Editing an antibody Fv against a DUF3263 protein

The target was a DUF3263 domain-containing protein from Micrococcaceae.

Target sequence: MGAQAGELDEQQRAILDLEKRRFKYQGAKERAIGAQLGMPVTEYYQRLNALLDTEAAWAAEPVLVRRLRELRDS

Starting binder, with heavy and light chains each numbered sequentially: VH: EVKLLESGGGLVKPGGSLKLSCTASGINFSKYSFSWVRQIPEKRLEWVASIGVDGSTTYPDSVAGRFTISRDNVRNILYLQMSSLRSEDTALYYCARGFRLKYWGQGTLVTVSS VL: DIVMTQAAFSNPVTLGTSASISCRSTKSLLDSEGDTWLYWYLQKPGQSPQLLIYQASKRASGVPNRFSSSGSGTDFTLRISRVEAEDVGVYYCAQAYDRRRTFGGGTKLEIK

All structures and outcomes here came from computation, and none was measured in an assay.

The first mutant was heavy Y32->W, in CDR-H1, where the tyrosine had only grazed target R72 and D73. The edit was predicted to be favorable for binding. The tryptophan rested against target D73, and its larger ring probably filled space the tyrosine had left open. Elsewhere, light Y39 gained a hydrogen bond to target E70 and light R99 settled against target E55, while heavy K31 lost its backbone hydrogen bond to target N49. This mutant became the baseline.

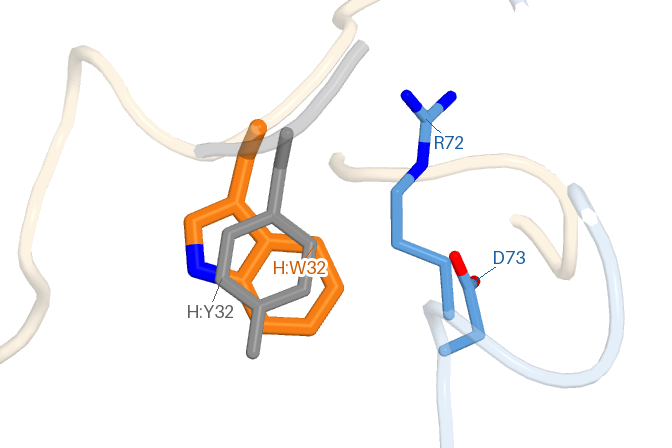
Heavy Y32->W beside target R72 and D73, with the old side chain gray, the new one orange and the target residues blue. Each close-up shows one of several predicted models, with close polar atoms joined by dashes; the text follows the consensus of the predictions, so the two can differ.

Next came heavy F99->Y / light W37->D / light A96->W. Heavy F99, in CDR-H3, had lain against target R69 and E70 with a backbone hydrogen bond to D73. Light W37, in CDR-L1, had covered target R66, R67 and E70, and light A96, in CDR-L3, had just reached R66. With these edits applied, predicted binding fell sharply. The mutant could not be placed reliably on the target. Trading a broad ring for a carboxylate near target E70 was a plausible cause, though it was not tested alone.

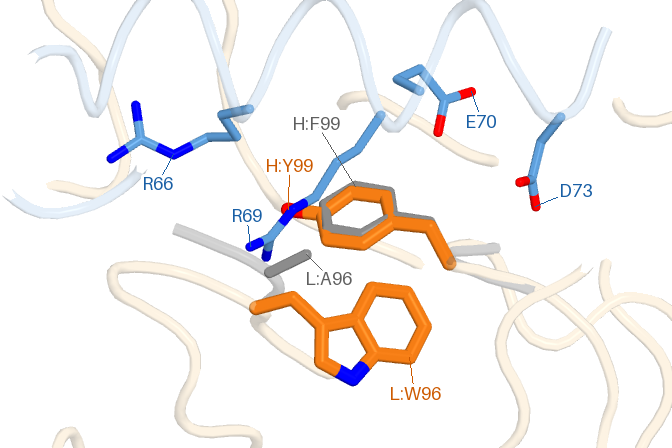
Heavy F99->Y / light A96->W laid onto the baseline pose, with target R66, R69, E70 and D73.

Heavy F99->N / light D31->S / light W37->F changed the same two aromatics, plus a CDR-L1 aspartate that had touched target V63 and formed a salt bridge with R66. Against the target, this mutant was predicted to perform far worse than the baseline. Its binding geometry was too uncertain to read. Shrinking both aromatics while removing a charge pair may have stripped too much from the interface.

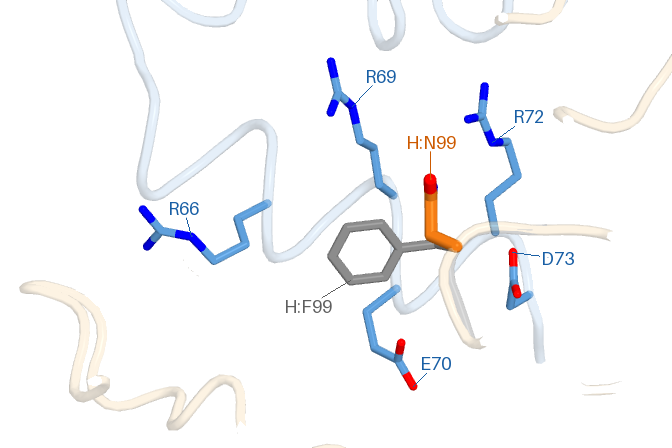
Heavy F99->N superimposed on the baseline pose, with target R66, R69, E70, R72 and D73.

In heavy S33->D / light Y97->F, the CDR-H1 serine had been in marginal contact with target D53 and R72. The CDR-L3 tyrosine had held target R66 through packing and a backbone hydrogen bond. Checked in silico, the pair looked like a large downgrade. Light F97 kept the tyrosine's contacts. Heavy D33 formed salt bridges with target R69 and R72 but sat close to target D53 and D73, so repulsion may have outweighed the attraction.

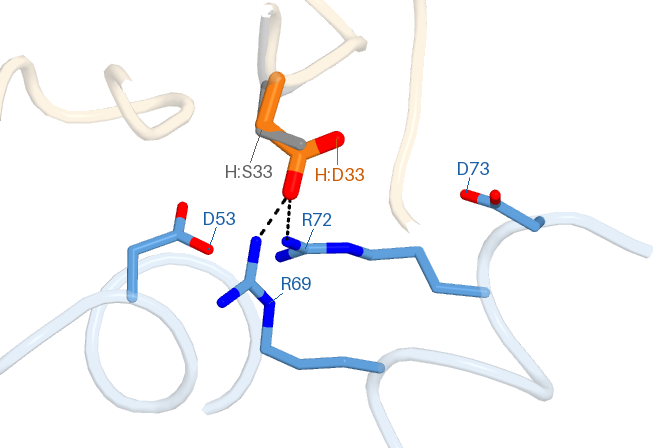
Heavy S33->D among target D53, R69, R72 and D73.

Heavy S33->E / heavy D54->G changed that serine again, along with a CDR-H2 aspartate that had rested on target A50, near the like charge of target D53. The modelled bond with the target was stronger than in the baseline. Heavy E33 bridged to target R69 and R72, still near D53 but clear of D73. Heavy G54 hardly met target A50, and heavy R100 gained contact with target S74. Glutamate's longer reach may have placed the charge better, and glycine may have relieved repulsion. Both edits were carried forward.

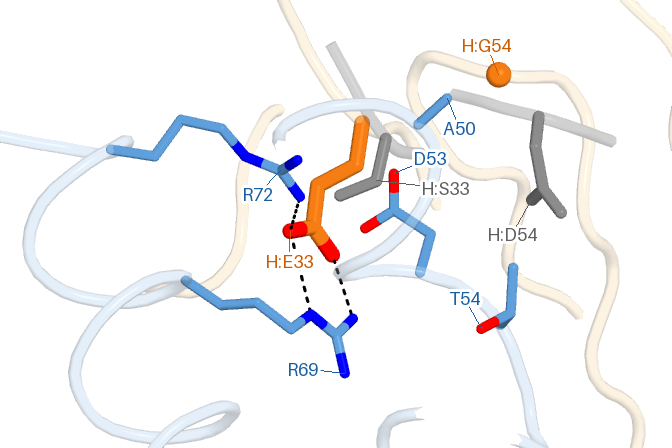
Heavy S33->E / heavy D54->G with target A50, D53, T54, R69 and R72.

The next mutant was heavy S56->P / heavy F99->M / light S32->N. Heavy S56, in CDR-H2, had touched target T54, heavy F99 had engaged target R69, E70 and D73, and light S32, in CDR-L1, had skimmed target V63. All told, the mutant was predicted to bind much more weakly. The contacts did not explain this, since all three positions kept their partners and the proline added target D53. Proline may have strained its loop, or methionine may have been a poor substitute for a rigid ring.

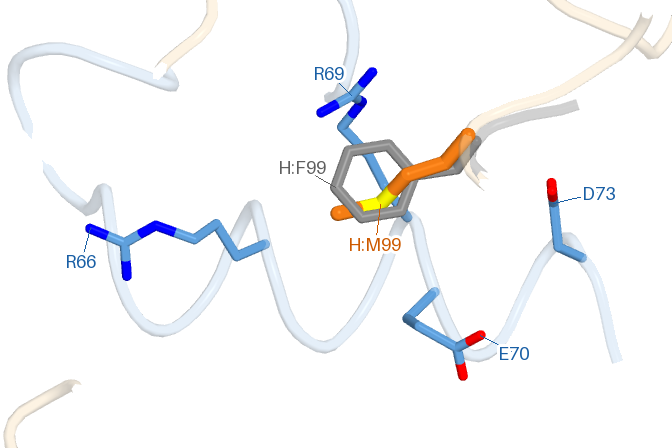
Heavy F99->M with target R66, R69, E70 and D73.

Heavy V53->P / light Y97->N / light R99->G altered CDR-H2 and CDR-L3. Heavy V53 had touched target N49 and made a backbone hydrogen bond to target D53, and light Y97 had held target R66. Light R99 had lain along target E55 and W58 and hydrogen-bonded to the backbone of D53. The combination was computed to be strongly unfavorable for binding, and no dependable pose emerged. Proline's lack of a backbone NH and the loss of two large side chains could each have contributed.

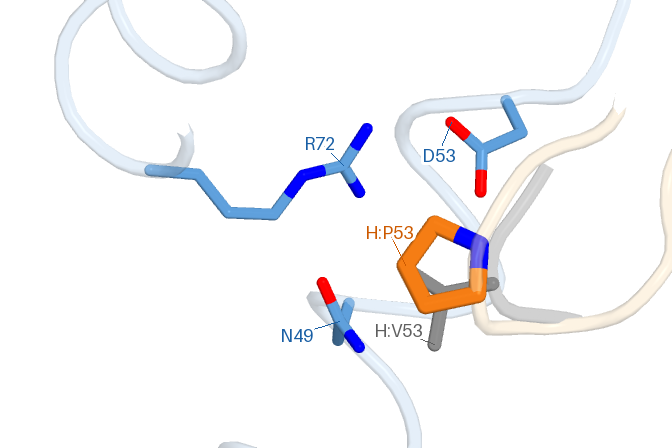
Heavy V53->P overlaid on the baseline pose, with target N49, D53 and R72.

Light Y97->F / light R99->I / light R100->K stayed within CDR-L3. Light Y97 had contacted target R66, light R99 had contacted target D53, E55 and W58, and light R100 had lacked a consistent partner. With these edits, predicted binding went up. Light F97 kept its hold on R66, light I99 lay against E55 and W58 without the bond to D53, and light K100 remained unengaged. Heavy T58 now reached target E55, heavy F99 reached target W58, and heavy R100 formed a salt bridge with target D73, although light Y39 lost its bond to target E70. A compact hydrophobic residue beside W58 may have let the loops seat better, but no edit was isolated. All three entered the baseline.

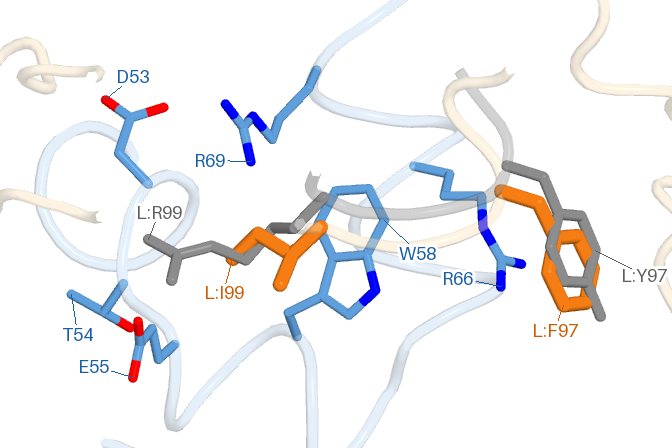
Light R99->I / light Y97->F with target D53, T54, E55, W58, R66 and R69.

Heavy T58->Y / heavy F99->W / light Q55->F enlarged three side chains. Heavy T58, in CDR-H2, had touched target E55, heavy F99 had nestled among target W58, R69, E70 and D73, and light Q55, in CDR-L2, had met target E70. In the prediction, this mutant performed far worse than the baseline. Heavy Y58 added a hydrogen bond to target R69, light F55 stayed on E70, and light D35 and Y39 gained polar contacts. However, heavy W99 no longer packed against E70 or D73, and heavy R100 lost target S74 and its salt bridge to D73. The tryptophan may have been too bulky for the site.

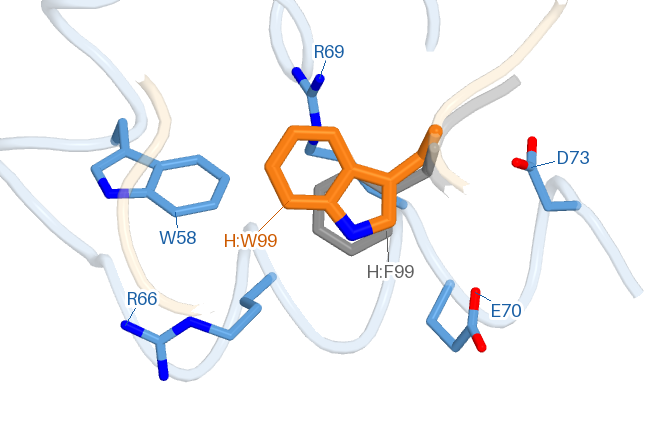
Heavy F99->W with target W58, R66, R69, E70 and D73.

In light S32->G / light F97->L, the serine had only brushed target V63, while the phenylalanine had held target R66. Checked in silico, the pair looked like a wash, and the baseline was kept. Both positions retained their contacts, and light Y39 regained its hydrogen bond to target E70. Light position 97 apparently did not need a ring, as leucine supplied both the packing and the backbone bond.

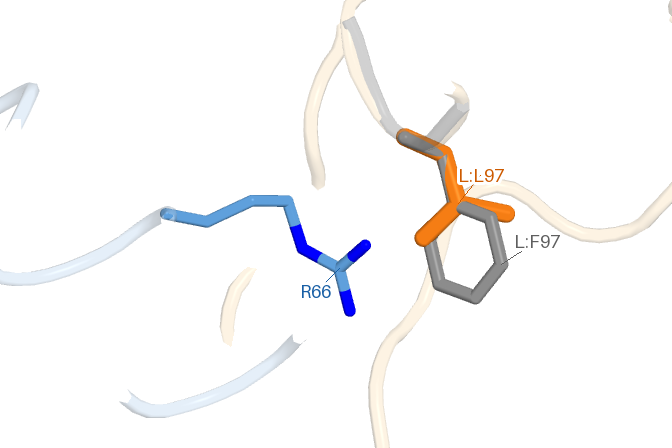
Light F97->L beside target R66.

Heavy S56->R / light F97->V / light I99->F followed. Heavy S56 had touched target T54 and hydrogen-bonded to the backbone of D53, light F97 had held target R66, and light I99 had covered target E55 and W58. The computed bond with the target was far weaker than in the baseline. Heavy R56 lost the hydrogen bond, light V97 kept only its backbone bond, and light F99 spread onto T54. Heavy T58 left E55, heavy R100 lost its salt bridge to target D73, and heavy E33 came near that acid. Valine may have been too short, or the larger residues may have shifted the fit.

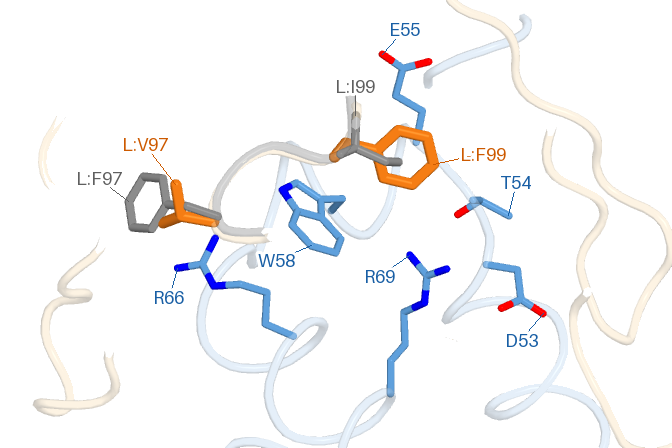
Light I99->F / light F97->V with target D53, T54, E55, W58, R66 and R69.

Heavy S30->K / light I99->E changed a CDR-H1 serine with no lasting target contact and the isoleucine lying on target E55 and W58. All told, the mutant was expected to bind more weakly. Heavy K30 found no partner, while light E99 kept the packing but put a negative charge beside E55. Heavy R100 lost its salt bridge to target D73, though light Y39 bonded to target E70. Repulsion at light position 99 was the likeliest cause.

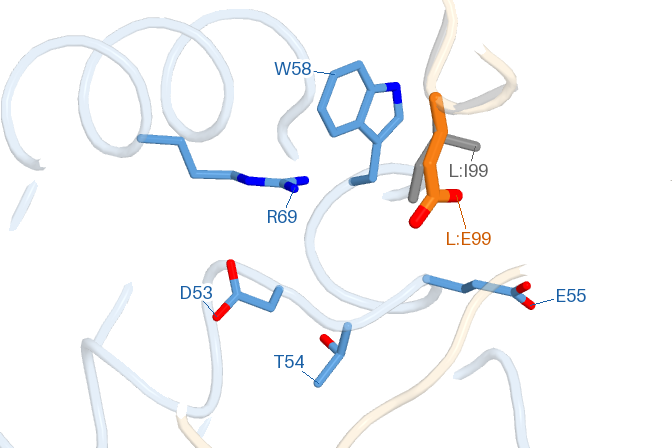
Light I99->E with target D53, T54, E55, W58 and R69.

Heavy F99->L was made alone, replacing the ring that had contacted target W58, R69, E70 and D73. The edit was predicted to be unfavorable for binding. Leucine kept the other contacts, including the backbone hydrogen bond to D73, but missed W58, and heavy R100 stopped packing against E70. The smaller side chain seemed unable to span the site as phenylalanine had.

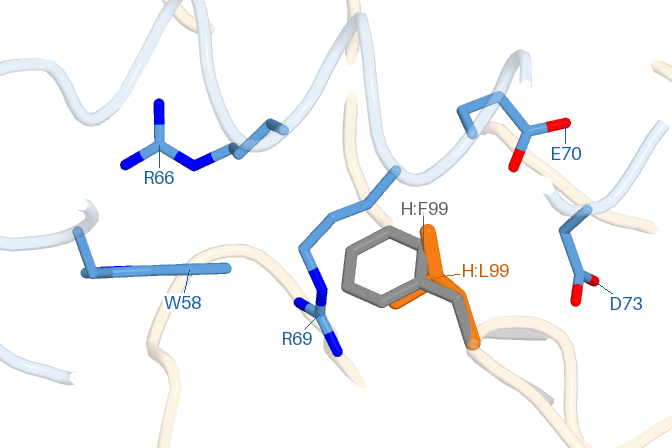
Heavy F99->L with target W58, R66, R69, E70 and D73.

Heavy G52->S added a side chain in CDR-H2, where the glycine had scarcely touched target D53. With this edit applied, predicted binding dropped steeply. The serine pressed against D53, and heavy R100 gained a hydrogen bond to target S74. Meanwhile heavy E33 lost its salt bridge to target R72 and approached D73, heavy S56 left target T54, and heavy F99 lost its packing against D73. Even a small side chain here probably pushed the neighbouring contacts out of position.

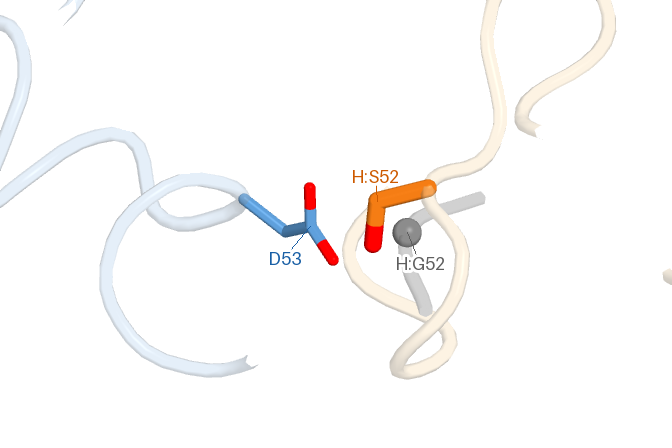
Heavy G52->S beside target D53.

In heavy G98->N / heavy F99->L / light E33->T, the CDR-H3 glycine had grazed target D73, the phenylalanine had spanned target W58, R69, E70 and D73, and the CDR-L1 glutamate had leaned on target V63. Against the target, the mutant was predicted to perform far worse than the baseline. Heavy N98 only skimmed R69 and D73, and light T33 hardly reached V63. Heavy L99 again missed W58 and heavy R100 lost its packing against E70, although heavy R97 gained a salt bridge to D73. The drop exceeded that for leucine alone, suggesting a further cost from one or both accompanying edits.

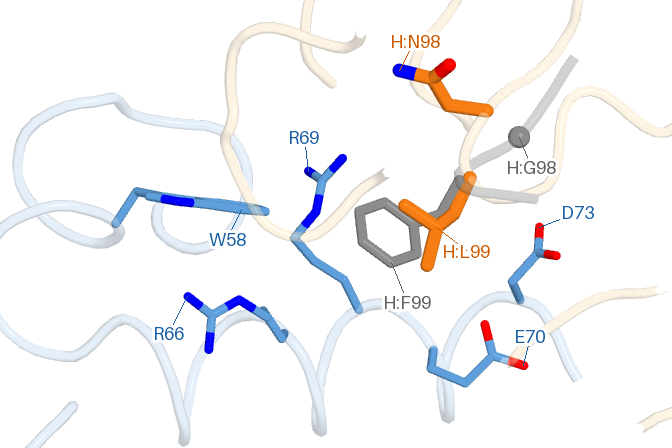
Heavy F99->L / heavy G98->N with target W58, R66, R69, E70 and D73.

The best design carried heavy Y32->W / heavy S33->E / heavy D54->G / light Y97->F / light R99->I / light R100->K. It was predicted to bind far better than the starting Fv, with a confidently modelled interface.

Final sequence: VH: EVKLLESGGGLVKPGGSLKLSCTASGINFSKWEFSWVRQIPEKRLEWVASIGVGGSTTYPDSVAGRFTISRDNVRNILYLQMSSLRSEDTALYYCARGFRLKYWGQGTLVTVSS VL: DIVMTQAAFSNPVTLGTSASISCRSTKSLLDSEGDTWLYWYLQKPGQSPQLLIYQASKRASGVPNRFSSSGSGTDFTLRISRVEAEDVGVYYCAQAFDIKRTFGGGTKLEIK

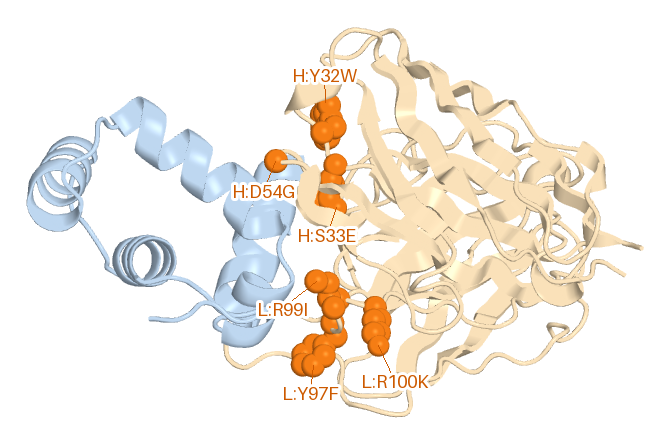
The whole final complex, with the target pale blue, the binder pale orange and the side chains that differ from the start as orange spheres.

Overall, the predictions favored aromatic packing and well-placed charges along the target's helical stretch from V63 to D73. They preferred tryptophan to tyrosine at heavy 32, against target D73. Phenylalanine at heavy 99 reached from target W58 to D73, and every mutant replacing it fared worse, though only leucine was tested alone. Light W37 covered target R66, R67 and E70, with light Y54 and Q55 also on E70, and either phenylalanine or leucine at light 97 suited R66. Salt bridges joined heavy E33 to target R69 and R72, heavy R100 to target E70 and D73, and light D31 to target R66.

Around target D53 to W58, the predictions favored glycine at heavy 52 and designs that kept heavy V53 and S56, both hydrogen-bonded to D53. Glycine at heavy 54 and isoleucine at light 99 were also favored, each as part of a combination. The clearest changes to avoid were serine at heavy 52 and leucine at heavy 99. Combined edits also argued, less directly, against replacing light W37, putting proline in CDR-H2, and placing acids where they met the target's own, as with aspartate at heavy 33 or glutamate at light 99.